Designing a minibinder against a Paenibacillus metallophosphoesterase

The binder covers a surface of this Paenibacillus metallophosphoesterase made of largely hydrophobic β-strands and the loops and helices beside them. It is a 63-residue minibinder that pairs its first strand with a target strand, rests a helix on the neighbouring side chains, and lays a long N-terminal loop alongside.

Target sequence: MKRTIMISDIHGCIDQLNQMLHCIKFNSIDDQLILLGDYVDRGPNSKAVVDKVIELVSMHNAIALRGNHDQRLVDLINNDSALIRSKFIEHGGIQTLQSYCDINNMNNEISDEILNQAKDTIKTFLVIT

Starting binder sequence: QPPPDPLFPPPPFKLDKDDEVEVYALNPPDATPEEVEAIRQRGLAVLAVYGKTPKRMIIRLVN

This is the structural model for those sequences.
């Protein structure tokens, strides 16, 4: 291996992630990639980032670590409560749900119906490992 | 900031010695010296889990 490369704070920015990997000429044979967490929330496409992270881990020997934003998503899916919903929204989680669900009108609220739909869509994705 | 926990269990593997590690922080694009040092310490703590201490760690803030 010639390089160890760490990436932090992606927050749903799939285009920035792909551009950066291209610009540094990432090579999974010669490079060790370590992802420091905070893949979700705020940015435009958290689902695409998580999909890319899974690909990098499974096919390119990346190491993926969990950040606080990622843990809040896990907590919402596994242990839903009003407090967990409130903290999730406060830290930019609506954009994460929008990336996983075809939900156009969240208005900073998570209803039981929306959460159940999101749980069905997200569950296979975050629990596979 | 404390080192993040693994999203997936880390694979059992050996990291070769690496004298230089680059850390790309995609957001935020502007960081105070304290924030840069926190990123550095996070990277160092992660490498320490794998028994590695780089001679140099470079923090790059991506616009």
């Amino acid at each position: 291996m010639k390089r160890t490369i760490m990436i932090s704070d992606i927050h749903g920015c799939i285009d920035q992630l792909n551009q950066m990997l291209h610009c540094i000429k990432f090579n999974s044979i010669d490079d060790q990639l370590i992802l420091l967490g905070d893949y979700v929330d705020r940015g435009p496409n958290s689902k695409a980032v998580v999909d890319k992270v899974i690909e990098l881990v499974s096919m390119h020997n990346a190491i993926a670590l969990r950040g606080n934003h990622d843990q809040r998503l896990v907590d919402l899916i596994n242990n839903d409560s009003a407090l967990i919903r409130s903290k999730f929204i406060e830290h930019g989680g609506i954009q994460t749900l929008q990336s996983y669900c075809d939900i156009n009108n969240m208005n900073n609220e998570i209803s039981d119906e929306i959460l159940n739909q999101a749980k069905d869509t997200i569950k296979t994705f975050l629990v596979i490992t | 900031q404390p080192p993040p926990d693994p999203l997936f269990p880390p694979p059992p593997f050996k990291l070769d010695k690496d004298d230089e590690v680059e850390v790309y922080a995609l957001n935020p694009p502007d960081a105070t010296p304290e924030e840069v040092e926190a990123i550095r310490q996070r990277g160092l703590a992660v490498l320490a889990v794998y028994g590695k201490t780089p001679k140099r760690m470079i923090i790059r803030l991506v616009n």

All structures here, and every gain, loss or tie, are computed rather than measured. Each candidate carries substitutions in the binder and is compared with the template, the best design up to that point.

1. Once P11→F and M57→W are introduced, the predicted interaction weakens sharply. In the template, loop residue P11 rests on target I63, while M57, on the second strand, grazes target M6. The candidate cannot be placed reliably on the target, so there are no new contacts to interpret. Lost loop rigidity and added bulk are both possible causes, and neither substitution is kept.

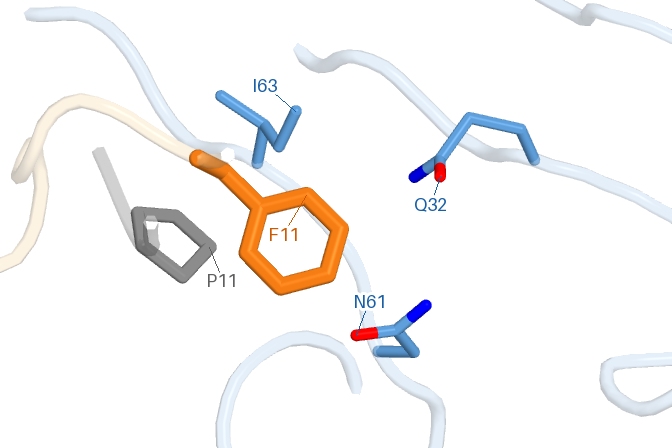
P11→F beside target Q32, N61 and I63, with the old side chain in gray, the new one in orange and target residues in blue. Throughout, dashed lines are the polar contacts of just the one model drawn; the text counts only contacts that most of the models share.

2. All told, the P28→R variant is predicted to bind more strongly. The proline, in the loop after the first strand, has no lasting contact with the target. Arginine reaches target D9, lies against it and forms a salt bridge. This charge pair probably explains the gain, even though binder L7 leaves target R66 and binder L26 leaves target L17. The candidate becomes the template.

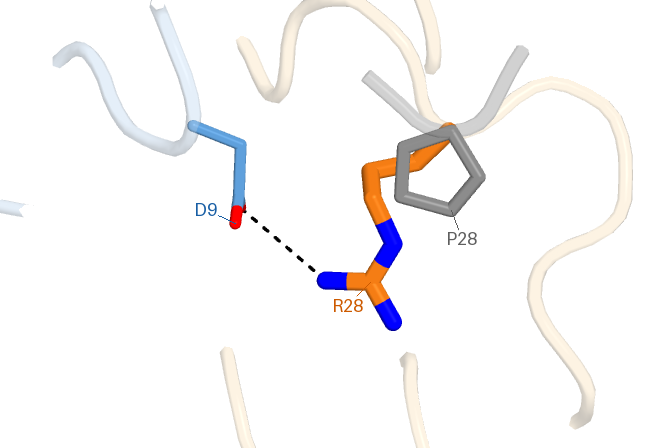
P28→R with target D9.

3. For the variant with D5→I and G43→F, predicted affinity declines steeply. Binder position 5 holds no steady contact in either design. On the helix, G43 only brushes target M6, whereas phenylalanine presses on target S8 and L36. Other contacts rearrange, and binder R28 loses its packing against target D9. The ring may be wedging the helix out of place, though its effect is not isolated. The template stands.

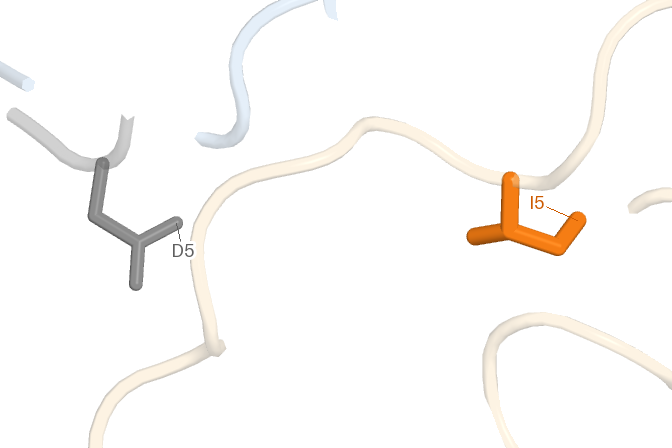
D5→I, with the old binder laid onto the new pose and no target residue near enough to draw.

4. With D16→F and A25→T, the computed result for binding is rough parity with the template. Binder loop position 16 goes from grazing target M1 to resting on target Q32. On the first strand, alanine hardly reaches target S8 and D9, while threonine hydrogen-bonds to the former and lies against the latter. Binder L26 loses target Q16, which may offset these additions. Neither substitution is carried forward.

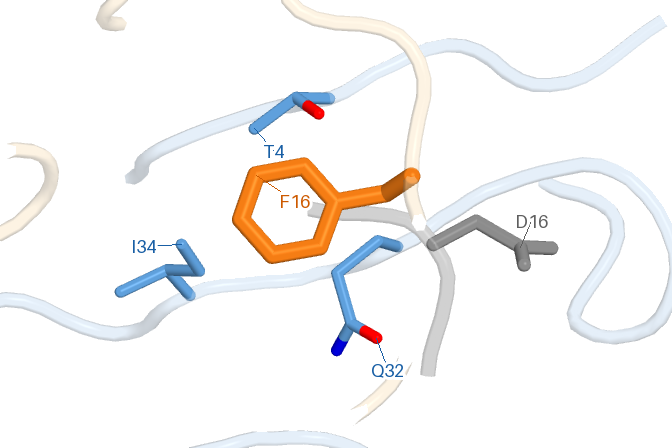
D16→F near target T4, Q32 and I34, with the old binder laid onto the new pose.

5. Following V23→W and Y24→F, modelled affinity falls far below that of the template. Both sit on the pairing strand. Binder F24 keeps the tyrosine's backbone hydrogen bonds and its contacts with target I5, M20 and I24. Binder W23 keeps the valine's contact with target M6, adds target L36, and both touches and hydrogen-bonds to target S8, while binder M57 loses target M6. These contacts do not readily explain so large a loss; crowding by the indole or the missing hydroxyl could contribute. The template is unchanged.

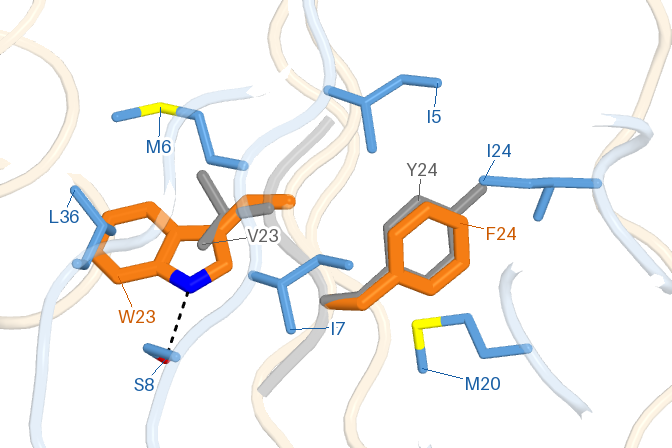
V23→W and Y24→F among target I5, M6, S8, M20, I24 and L36.

6. Once P2→H and A25→Q are introduced, the predicted interaction weakens. Binder position 2, near the N-terminus, has no stable contact before or after. Glutamine at 25 turns a marginal approach to target D9 into a hydrogen bond. The contacts leave the loss unexplained, although a polar group can cost more to desolvate than its hydrogen bond repays. Both substitutions are dropped.

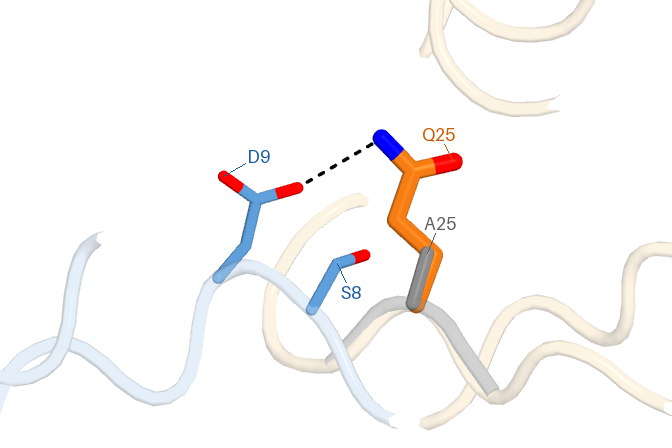
A25→Q with target S8 and D9.

7. All told, the Q1→I variant is expected to bind about as well as the template. Neither side chain engages the target from the tip of the binder's loop, which probably explains why a swap from polar to hydrophobic matters so little. The template keeps Q1.

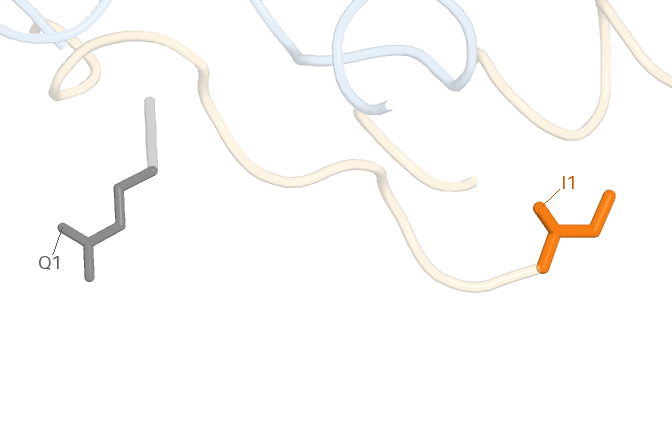
Q1→I, with the old binder laid onto the new pose and no target residue within drawing range.

8. For the variant with K14→Q and V21→Y, computed affinity declines greatly. Binder loop position 14 loses only a faint contact with target M1. On the strand, V21 fits against target T4 and M6, but tyrosine retains only T4, and the adjacent binder E22 loses its backbone hydrogen bond to target M6. This suggests that the ring is too large for the valine's site. The template stays.

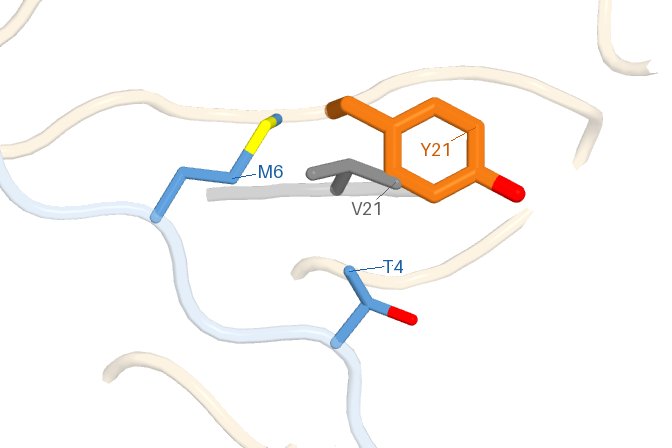
V21→Y with target T4 and M6.

9. With L26→V and L47→T, the predicted result is a large loss of binding. At the end of the strand, binder L26 spans target I10, Q16 and M20; the shorter valine keeps the backbone bond to target S8 but, of those side chains, reaches only I10. Binder N27 also loses its hydrogen bonds to the backbone of target D9 and I10. On the helix, threonine only skims target M6, where leucine sat firmly. Thinner hydrophobic packing at either site could be responsible, and neither change is kept.

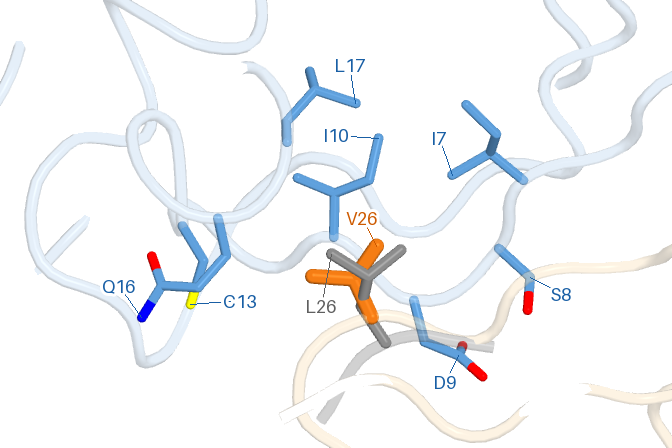
L26→V near target I7, S8, I10, Q16 and L17.

10. Following V21→Y and E22→L, expected affinity decreases sharply relative to the template. Leucine preserves the glutamate's backbone hydrogen bond to target M6. Tyrosine again touches target T4 and gives up target M6, which binder V46 loses as well. Two heavy losses now share V21→Y, making it the likely cause, though it is not tested alone. The template stands.

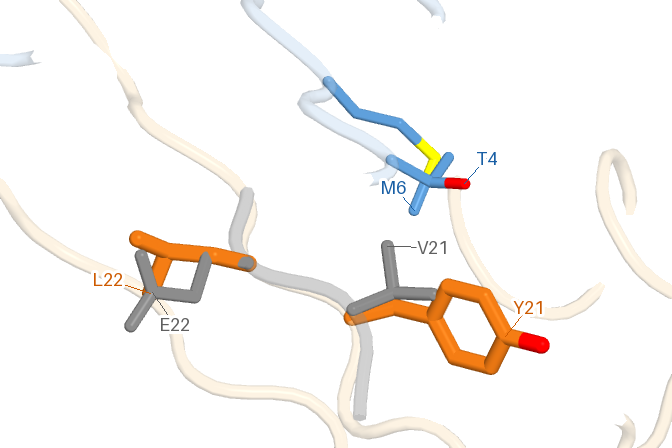
V21→Y and E22→L with target T4 and M6.

11. Once L26→A is introduced, the modelled interaction weakens greatly. The backbone hydrogen bond to target S8 survives, but a methyl group cannot reach target I10, Q16 or M20. This single substitution isolates the leucine side chain and implies that strand pairing needs hydrophobic packing to support it here. The template keeps L26.

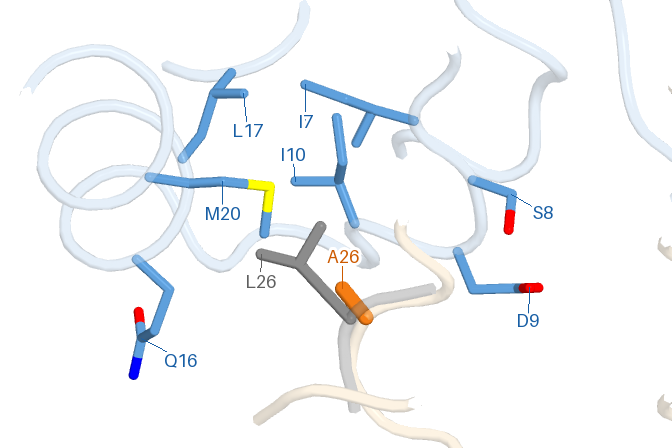
L26→A near target S8, I10, Q16 and M20.

12. All told, the variant with L15→K and L47→V is predicted to bind much more weakly. Binder loop position 15 loses a glancing contact with target M1. Valine at 47 still meets target M6, but the whole binder shifts. The helix may be moving to accommodate a shorter side chain, although the lysine cannot be excluded as a cause. Both are discarded.

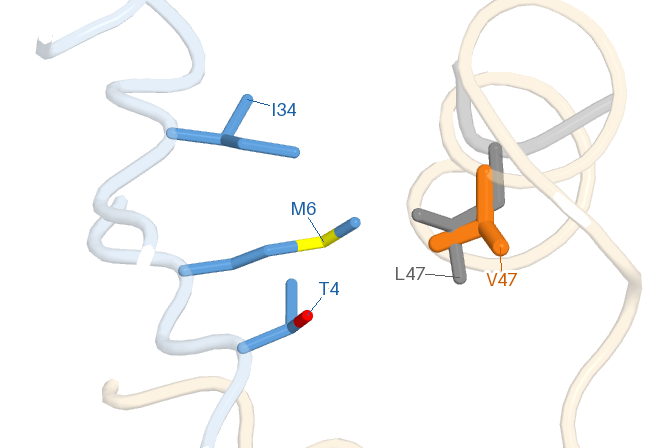
L47→V with target T4, M6 and I34.

13. For the variant with P6→F and E22→D, predicted affinity improves. In the template, loop residue P6 has no steady contact, while phenylalanine lies across target I63 and L65. Aspartate at 22 keeps the backbone bond to target M6, and binder L7, F13 and L15 gain contacts with target R66, T4 and K2, respectively. Covering the hydrophobic patch is a plausible explanation, but the credit belongs to the pair. Both enter the template.

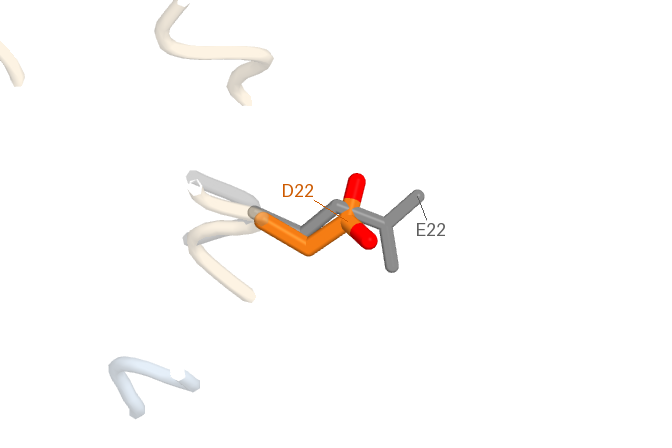
E22→D, with no target residue close enough to draw.

14. With I39→R, the computed result is a loss of binding relative to the template. The isoleucine, on the helix, lightly touches target S8, D9 and L36; arginine forms a salt bridge with target D9. That acid already has a partner in binder R28, so a second positive charge may add little while sacrificing a hydrophobic side chain. The template keeps I39.

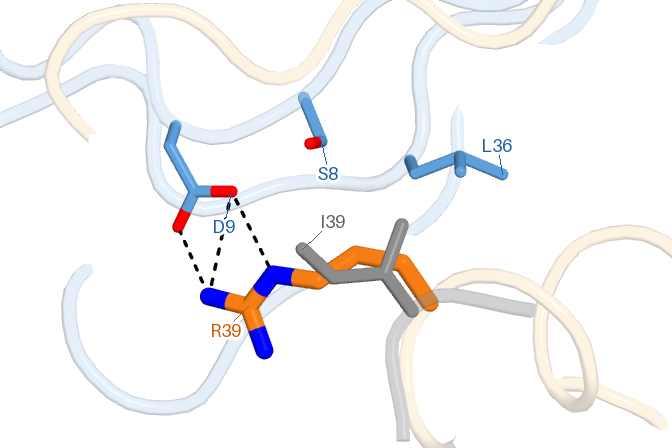
I39→R with target S8, D9 and L36.

15. Following F8→Q and D19→F, both in the binder's long loop, predicted affinity is roughly maintained. Binder F8 contacts target V57, A64, I128 and T129, of which glutamine keeps only V57. In exchange, the previously unengaged position 19 settles on target T4, and binder E20 and D22 gain backbone bonds to that same residue. The losses and gains may cancel. The template is unchanged.

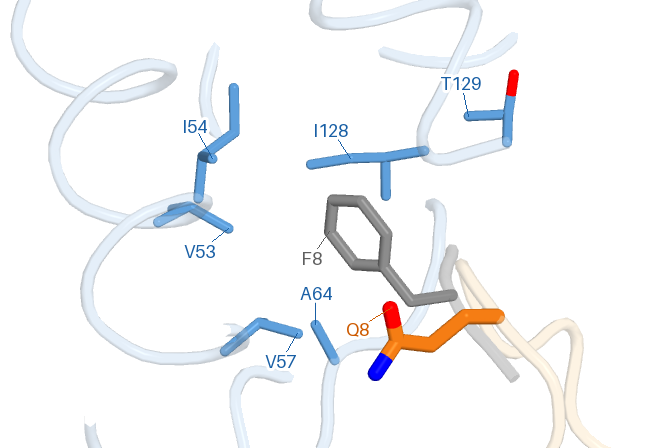
F8→Q near target V57, A64, I128 and T129.

16. Once L15→H and A25→I are introduced, the predicted interaction strengthens. Binder L15 lies against target K2, R3 and Q32. Histidine keeps the first two and adds hydrogen bonds to target T4 and the backbone of target R3, which seems to suit this polar patch. Isoleucine at 25, like alanine, makes only marginal contact, though β-branching may steady the strand. Binder K14 and D22 also gain hydrogen bonds to the target backbone. The two effects cannot be separated, and both substitutions are kept.

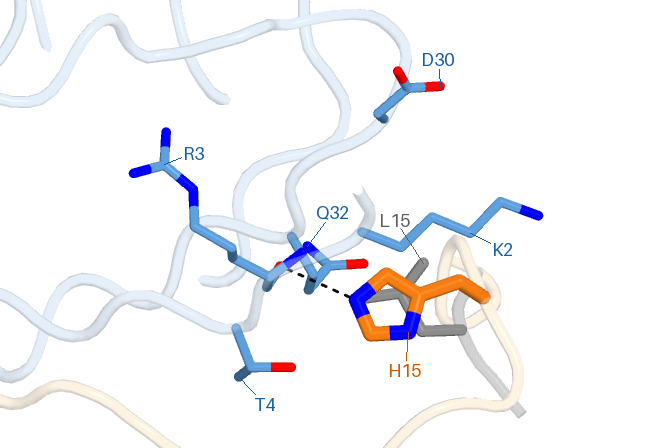
L15→H with target K2, R3, T4, D30 and Q32.

Candidate 16 is the best design overall. It carries P6→F, L15→H, E22→D, A25→I and P28→R, has a confidently modelled interface, and is predicted to bind far better than the start.

Final binder sequence: QPPPDFLFPPPPFKHDKDDEVDVYILNRPDATPEEVEAIRQRGLAVLAVYGKTPKRMIIRLVN

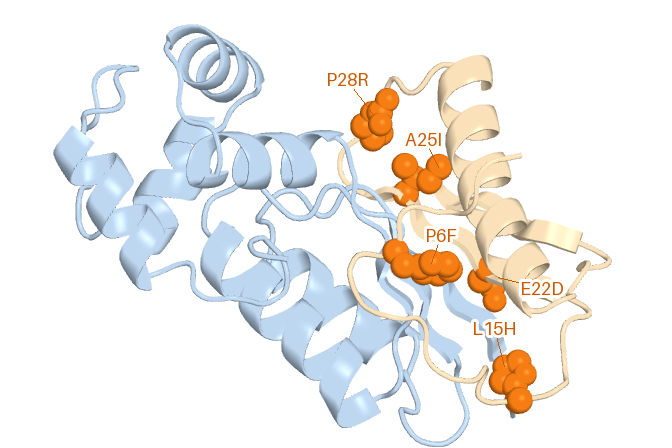
The final complex, with the target in pale blue, the binder in pale orange and side chains that differ from the start as orange spheres.

The predictions favor a binder strand whose backbone pairs with target T4, M6 and S8, supported by hydrophobic side chains of fitting size. On the binder, that means compact valines at 21 and 23, tyrosine at 24, and leucines at 26 and helix position 47, with the clearest evidence for L26. Around this core they favor an arginine at binder position 28 for target D9 and, on the evidence of paired substitutions, an aromatic ring at 6 over target I63 and L65 and a hydrogen-bonding side chain at 15 beside target R3 and T4. They disfavor shortening binder L26 or adding a second arginine for target D9 at position 39. Less certainly, they also disfavor shortening binder L47, placing large rings at 21, 23 or 43, and putting aromatics at 11 and 57 together.